Shaping an antibody Fv against a YopX domain protein

The target was a YopX protein domain-containing protein from Lachnospiraceae. Its site combined strands rich in hydrophobic side chains with loops carrying several positive charges.

Target sequence: MRIRGFNEKKQEWVIIEITDGGAMVGLENWYDIASCSVGVSTEKADMRGKEVFQGDIILSYSTDIEMEIKYGCYQSYCPEDKCVMNNIGFYAVGETLKDMPIGPLDEYAIVIANTYGK

Starting antibody Fv: VH: QVQLVQSGAEVKKPGSSVKVSCKASGGSLKRVYYSWVRQAPGQGLEWMGGIDPILGTANYAQKFQGRVTITADESTSTAYMELSSLRSEDTAVYYCARANIIDALSGDPRLLGPKIWGQGTTVTVSS VL: QSALTQPASVSASPGQSITISCTGTSSVDLDDEYVSWYQQHPGKAPKLLIFDDNLRASGVSHRFSGSKSGNTASLTISGLQAEDEADYYCASTDDSGNVVFGTGTKVTVL

Folding the sequences together gives this model.
Amino acid sequence: MRIRGFNEKKQEWVIIEITDGGAMVGLENWYDIASCSVGVSTEKADMRGKEVFQGDIILSYSTDIEMEIKYGCYQSYCPEDKCVMNNIGFYAVGETLKDMPIGPLDEYAIVIANTYGK
Amino acid sequence: QVQLVQSGAEVKKPGSSVKVSCKASGGSLKRVYYSWVRQAPGQGLEWMGGIDPILGTANYAQKFQGRVTITADESTSTAYMELSSLRSEDTAVYYCARANIIDALSGDPRLLGPKIWGQGTTVTVSS
Amino acid sequence: QSALTQPASVSASPGQSITISCTGTSSVDLDDEYVSWYQQHPGKAPKLLIFDDNLRASGVSHRFSGSKSGNTASLTISGLQAEDEADYYCASTDDSGNVVFGTGTKVTVL
Repeated sequence: MRIRGFNEKKQEWVIIEITDGGAMVGLENWYDIASCSVGVSTEKADMRGKEVFQGDIILSYSTDIEMEIKYGCYQSYCPEDKCVMNNIGFYAVGETLKDMPIGPLDEYAIVIANTYGK
Repeated sequence: QVQLVQSGAEVKKPGSSVKVSCKASGGSLKRVYYSWVRQAPGQGLEWMGGIDPILGTANYAQKFQGRVTITADESTSTAYMELSSLRSEDTAVYYCARANIIDALSGDPRLLGPKIWGQGTTVTVSS
Repeated sequence: QSALTQPASVSASPGQSITISCTGTSSVDLDDEYVSWYQQHPGKAPKLLIFDDNLRASGVSHRFSGSKSGNTASLTISGLQAEDEADYYCASTDDSGNVVFGTGTKVTVL
């Protein structure tokens, strides 16, 4: 599991990794982190190979729609069950769109910004 | 899906001017760059210039500097190209094309290449 | 501004692969620029195939691939089909939004 945060003193992003054994890699740089900058990696890349994190703003290249990557509870419609389902995980939110699962980000997405602005 | 719709075909006399419009419809419009590209009969693509509507400053290919004016109206999602002092060699199809600008909010913006193309506007210059 | 250099024509039989080269000029070093590729059928607007050297635009067949090495970019079309008969252009875009197109390549399917 990979987590990013912005170090406000150094003015740079820092990543820590929690290994399968529970060891934390990169902790020596995890200080002065802006709490509102912290995001968990989707462990997926966009079309350009850039790792996508919670809080990133992506462009759907085919539709030109911008979306924010979030993690949490979201609702989706299941056609097979003909009902609205509650889901937990990464999802995308657009201004005029219903919340949706992120899917294969490397087929359609380009990271263009993030909610922290750095 | 965003579409670019250009104004109709024009027949012009030498020495006159032509103004072609390009209106974007559909989709979400954040940061984009409009280019104008022409193609004479049987010839290749030739970039004329482009504009970021938010910045309002146009870039021009050196060949067209002084004869072409590119403008944009962000409120109507429309770009314009005006070519003056027309000659017979200006007979061509004129395309608008639009590219995404990425990383604009992070302070290091970058243009992707032209992506969406208009249908083209035929301009014929004859006496 | 000089156009990027492409071969004037390339031809092959259906099912074969072809590669179209695109070489920078004295003022445009493709190692420093991002390259895109366009397909144009007669009477139609260009269609984007590849952007950022090797990224496939949405809905474009995986038979199209792009690469770049030094001052030369390449478009490869595998499994050539009759509908691939068209004109192909490379283009570079600089940081200021200036675009330079290649000379164009006519692909003929034999």

The structures here were computed, and every outcome reflects a prediction about the interface, with no affinity measured. Antibody residues carry H: for the heavy chain or L: for the light chain and are numbered sequentially along each chain shown. Residues without a prefix belong to the target.

In the starting model, CDR-H3 lay against the target's Leu59, Ile110 and Ile112 and reached the charged Arg48 and Asp64, while the light chain covered Met47 and Tyr61. Each mutant was built on the running best, initially the starting design, and compared with it.

1. Swapping L:Phe51 to Gln made a far poorer predicted binder. This framework phenylalanine had rested against Met47, Tyr61 and Ile110, and with glutamine the model could not place the antibody reliably. A flexible, polar amide was probably a poor substitute for a ring on that hydrophobic patch.

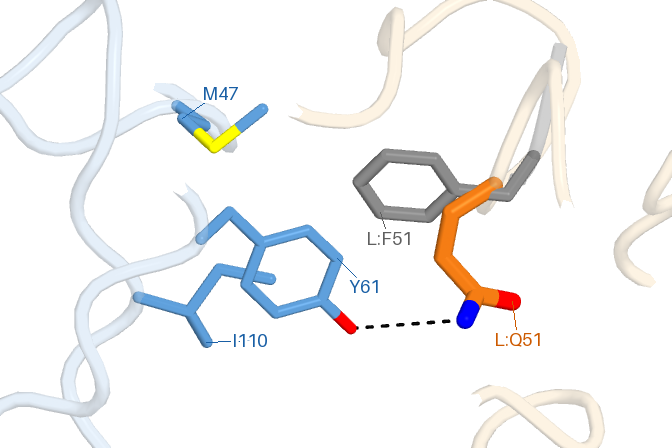
L:Phe51 to Gln beside Met47, Tyr61 and Ile110, with the old side chain in gray, the new one in orange and target residues in blue. In every panel, a dashed line is a polar contact in that particular model; some don't hold up in repeat predictions, and the text doesn't count them.

2. With H:Asn100 to Lys and H:Ser106 to Tyr, both in CDR-H3, predicted affinity fell sharply. The asparagine had touched Leu59 and hydrogen-bonded to Asp64, whereas the serine only grazed Gly117. No dependable complex emerged for the mutant. Losing the hydrogen bond or adding bulk could have been responsible, but neither swap was tested alone.

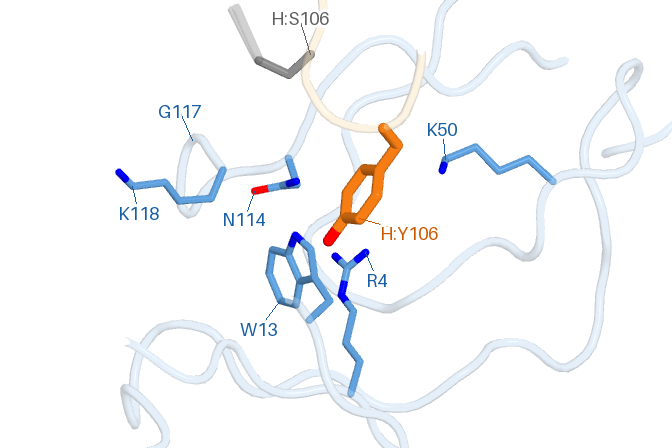
H:Ser106 to Tyr, laid onto the earlier design's pose, near Trp13, Lys50, Asn114, Gly117 and Lys118.

3. The L:Phe51 to Leu mutant was much less likely to bind, by the model. Leucine kept the position hydrophobic, yet the antibody's placement became uncertain. Greasiness alone was apparently insufficient, and the patch formed by Met47, Tyr61 and Ile110 seemed to need the reach and flat face of the ring.

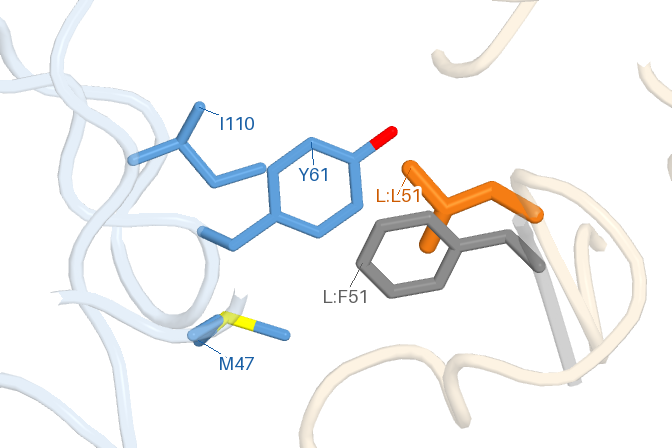
L:Phe51 to Leu, with Met47, Tyr61 and Ile110.

4. Changing H:Arg110 to Glu in CDR-H3 was predicted to boost binding. The arginine had held a positive charge close to the target's Arg48, and glutamate turned that likely repulsion into a salt bridge. Arg48 also gained a bridge to L:Asp52 while losing its bridge to H:Asp103. Elsewhere, H:Leu105 met Gly117, H:Val2 left Asp64 and H:Ile102 left Ile110. This mutant became the running best.

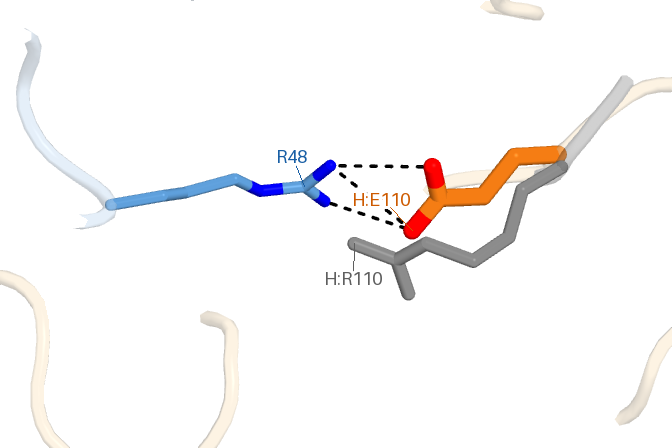
H:Arg110 to Glu, next to Arg48.

5. Pairing H:Leu112 to Asn with L:Ser58 to Trp gave a much poorer predicted binder. The CDR-H3 leucine had leaned on Tyr61, and the CDR-L2 serine had sat against Ser62. The mutant had no trustworthy pose to inspect. Tryptophan may have crowded a snug spot, or asparagine may have been too polar beside the tyrosine ring.

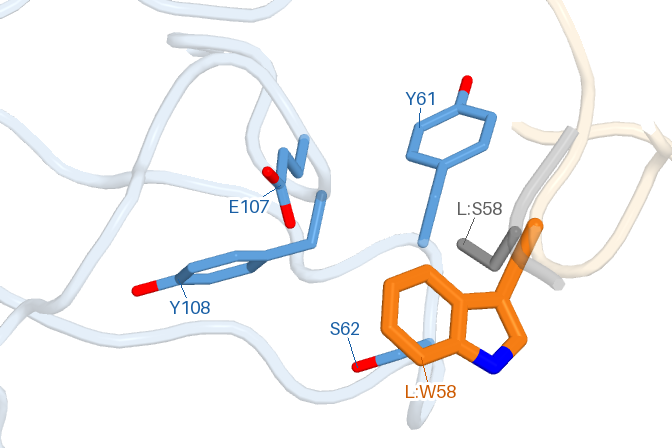
L:Ser58 to Trp among Tyr61, Ser62, Glu107 and Tyr108.

6. The swaps L:Asp29 to Asn and L:Asn98 to Ile left predicted affinity about the same. These positions, in CDR-L1 and CDR-L3, had no lasting contact with the target before or after, which probably explained why removing a charge and adding a hydrophobic group mattered so little. Neither swap was kept.

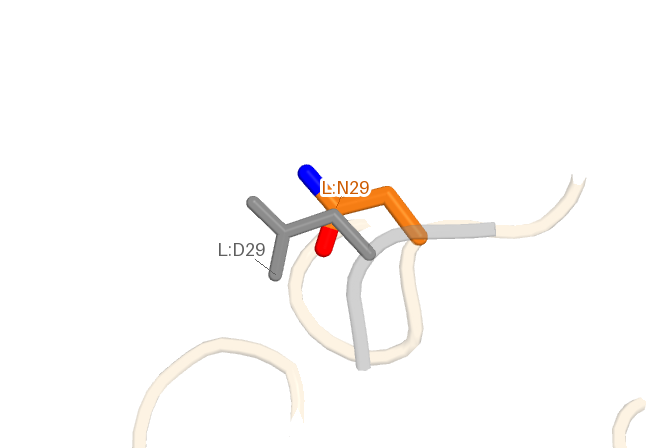
L:Asp29 to Asn, with no target residue close enough to draw.

7. Predicted binding was essentially unchanged by H:Leu105 to Ser. Serine lay against Gly117 just as leucine had, suggesting that this CDR-H3 position did not depend on a large hydrophobic side chain. The running best retained its leucine.

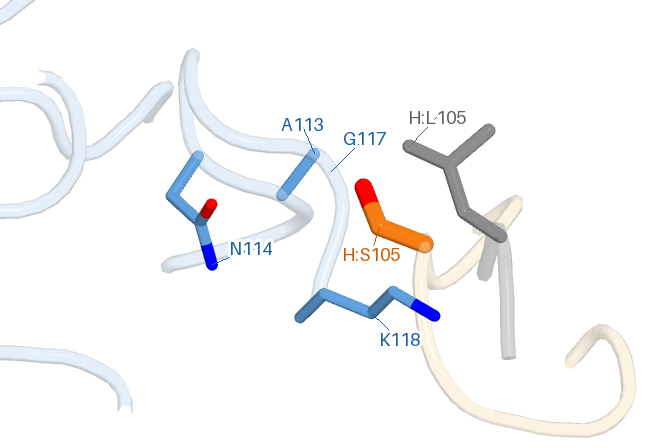
H:Leu105 to Ser, alongside Ala113, Asn114, Gly117 and Lys118.

8. Predicted affinity rose with H:Leu55 to Ser and H:Leu105 to Asp. The first position, in CDR-H2, made no regular target contact in either form. The second traded its packing against Gly117 for a light touch on Lys50 and Lys118, whose positive charges plausibly suited aspartate. Meanwhile H:Arg31 gained a salt bridge to Glu66 and settled against Ile112 and Ala113, though H:Leu112 left Tyr61 and L:Leu55 left Met47. The swaps' contributions could not be separated, and both entered the running best.

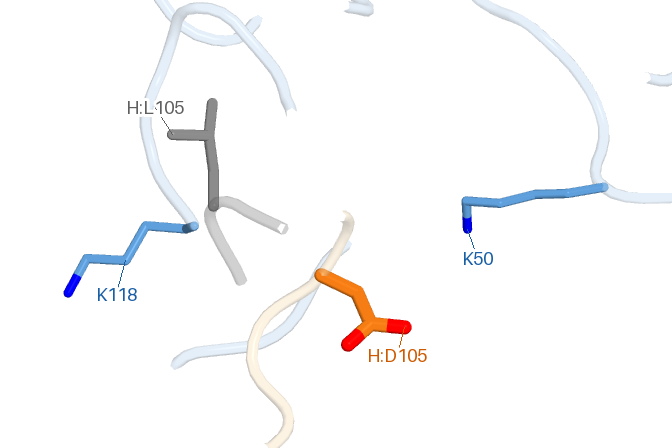
H:Leu105 to Asp near Lys50 and Lys118, with the old binder laid onto the new pose.

9. Together, L:Phe51 to Leu and L:Leu55 to Phe were predicted to diminish binding. L:Leu51 held on to Tyr61 but no longer reached Met47 or Ile110. The new ring in CDR-L2 touched Met47, where the old leucine had touched Arg48. Fresh packing appeared elsewhere against Ala113, Tyr61 and Arg48, but H:Asn100 lost its hydrogen bond to Asp64 and H:Ile102 parted from Arg48. A nearby ring apparently could not stand in for the original.

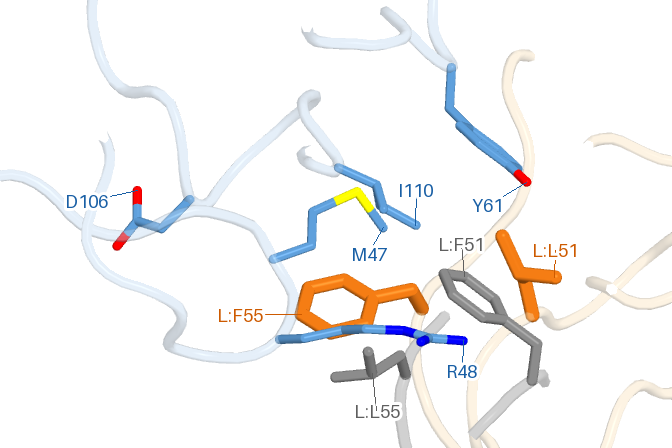
L:Phe51 to Leu and L:Leu55 to Phe, with Met47, Arg48, Tyr61, Asp106 and Ile110.

10. The single swap H:Lys30 to Arg, in CDR-H1, produced a poorer predicted binder. Lysine had only brushed Glu66, and arginine made similarly faint contact with Ile57, Glu66 and Ala113. Next door, H:Arg31 lost its Glu66 salt bridge and its packing against Ile112 and Ala113. The swap preserved the charge, but its broader tip seemed to displace a more useful neighbor.

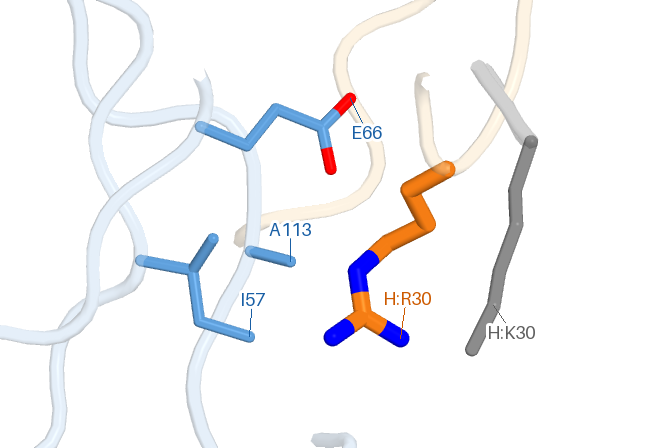
H:Lys30 to Arg, with Ile57, Glu66 and Ala113.

11. A mutant carrying L:Tyr34 to Trp and L:Phe51 to Tyr was less likely to bind, by the model. In CDR-L1, tryptophan gave up the old tyrosine's glancing contact with Arg48. L:Tyr51 kept Tyr61 but lost Met47 and Ile110. L:Leu55 also left Arg48, and a backbone hydrogen bond between H:Ala104 and Asn114 disappeared. The added hydroxyl may have fitted the hydrophobic patch badly, although the tryptophan could have shared the blame.

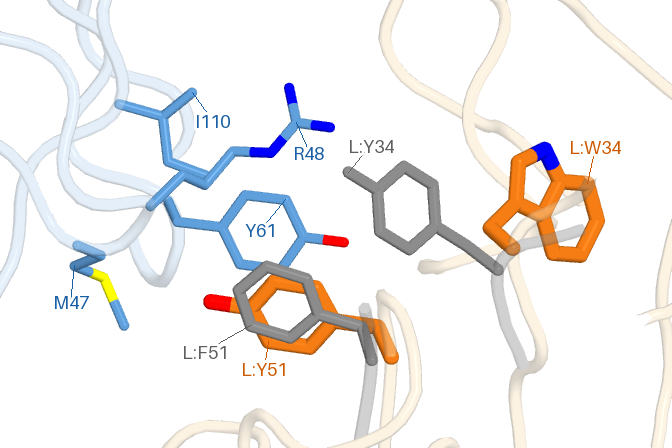
L:Phe51 to Tyr and L:Tyr34 to Trp, around Met47, Arg48, Tyr61 and Ile110.

12. Combining H:Asp103 to Glu with L:Tyr34 to Glu yielded a better predicted binder. H:Glu103 preserved the backbone-to-backbone hydrogen bond from CDR-H3 to Ile112, L:Glu34 had no persistent target contact, and L:Leu55 regained Met47. These small changes did not clearly explain the gain, though extra negative charge in the vicinity of Arg48 might have helped. Both swaps were carried into the running best.

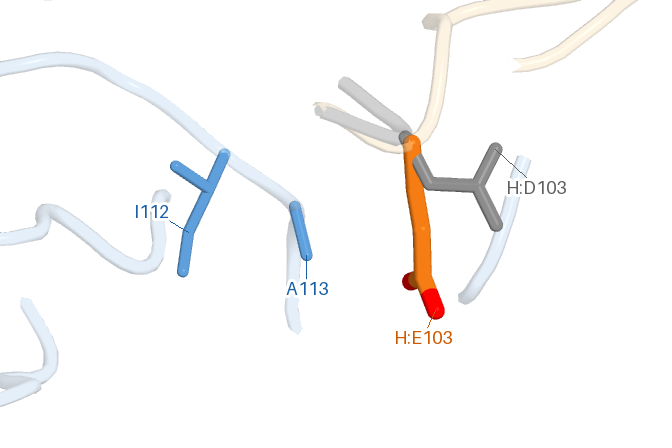
H:Asp103 to Glu, beside Ile112 and Ala113.

13. Predicted affinity fell steeply with H:Lys30 to Arg and L:Glu33 to Leu. Unlike the lysine, the arginine pressed against Ile57, Glu66 and Ile112 and made a backbone hydrogen bond with Glu66. However, H:Arg31 lost its hold on Glu66 and Ile112, and the hydrogen bond from H:Asn100 to Asp64 broke. The CDR-L1 position made no consistent contact either way, so its share in the drop was unclear.

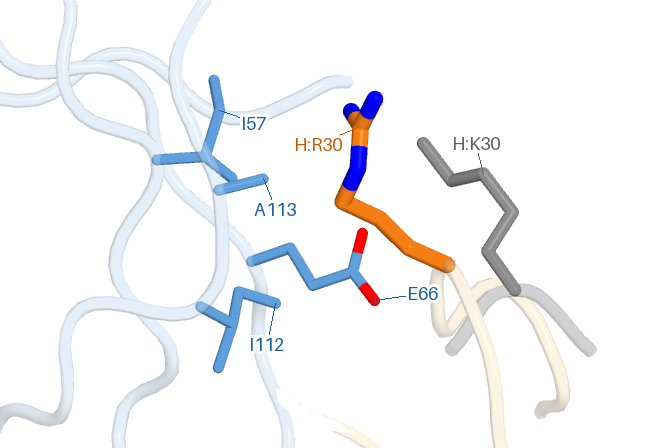
H:Lys30 to Arg amid Ile57, Glu66, Ile112 and Ala113.

14. Swapping H:Lys30 to Arg along with H:Asp108 to Gly was predicted to diminish binding. Arginine formed a backbone hydrogen bond with Glu66 and rested on Ala113. Again H:Arg31 let go of Glu66 and Ile112, and H:Asn100 lost its bond to Asp64. Glycine could have loosened CDR-H3, but neither it nor the aspartate touched the target steadily.

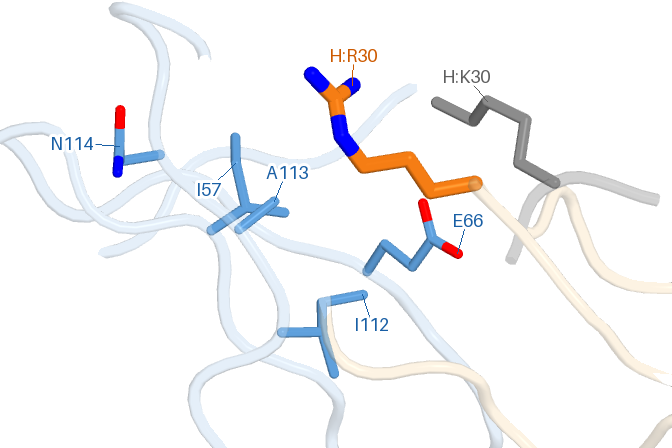
H:Lys30 to Arg, shown with Ile57, Glu66, Ile112, Ala113 and Asn114.

15. With H:Lys30 to Arg and H:Asp52 to Leu, the antibody was about as likely to bind as the running best, by the model. Arginine merely skimmed Glu66, as lysine had, and the CDR-H2 position had no stable contact before or after. H:Arg31 kept its interactions here, which fitted the idea that the extra arginine was costly when it dislodged that neighbor. The running best did not change.

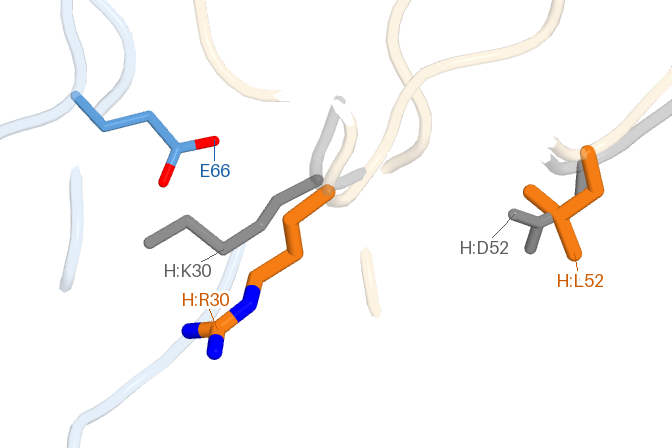
H:Lys30 to Arg and H:Asp52 to Leu, with Glu66.

16. The mutant with H:Lys30 to Arg and L:Asp29 to Asn was a poorer predicted binder. Arginine lay against Ile57, Glu66 and Ile112, with a backbone hydrogen bond to Glu66, while the light-chain position still made no lasting contact. H:Ser28 gained a hydrogen bond to Glu66, and H:Leu29 reached Glu95. These additions apparently did not offset H:Arg31 losing Glu66 and Ile112 and H:Asn100 losing its bond to Asp64.

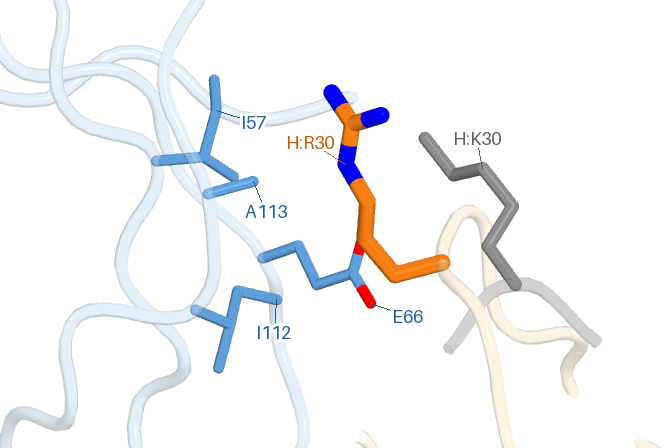
H:Lys30 to Arg, near Ile57, Glu66, Ile112 and Ala113.

The overall best was mutant 12, a far better predicted binder than the starting design, with a confidently modelled interface. It carried H:Leu55 to Ser, H:Asp103 to Glu, H:Leu105 to Asp, H:Arg110 to Glu and L:Tyr34 to Glu.

Final sequence: VH: QVQLVQSGAEVKKPGSSVKVSCKASGGSLKRVYYSWVRQAPGQGLEWMGGIDPISGTANYAQKFQGRVTITADESTSTAYMELSSLRSEDTAVYYCARANIIEADSGDPELLGPKIWGQGTTVTVSS VL: QSALTQPASVSASPGQSITISCTGTSSVDLDDEEVSWYQQHPGKAPKLLIFDDNLRASGVSHRFSGSKSGNTASLTISGLQAEDEADYYCASTDDSGNVVFGTGTKVTVL

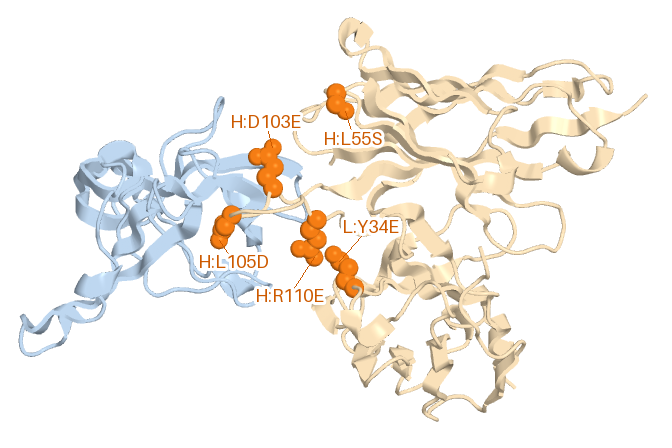
The whole final complex, with the target in pale blue, the binder in pale orange and side chains that differ from the start as orange spheres.

Against this target, the predictions favored acidic side chains facing the basic loop. The clearest case was H:Glu110, which joined L:Asp52 in bridging to Arg48. H:Asp105 bridged to Lys50 in the final model, although its effect was never isolated. The acidic part of the site was met by basic and polar partners: H:Arg31 for Glu66, and H:Lys115 and the small amide of H:Asn100 for Asp64.

On the hydrophobic surface, the predictions favored phenylalanine at L:51 against Met47, Tyr61 and Ile110, accompanied by L:Leu48 and L:Leu55. H:Ile102 covered Ile110 and Ile112, and the backbone of H:103 paired with Ile112 whether the residue was aspartate or glutamate. They argued against replacing L:Phe51, placing a positive charge at H:110, or letting an arginine at H:30 gain contacts at the expense of H:Arg31. More tentatively, because the evidence came from paired swaps, they also disfavored bulky side chains at H:100, H:106 and L:58.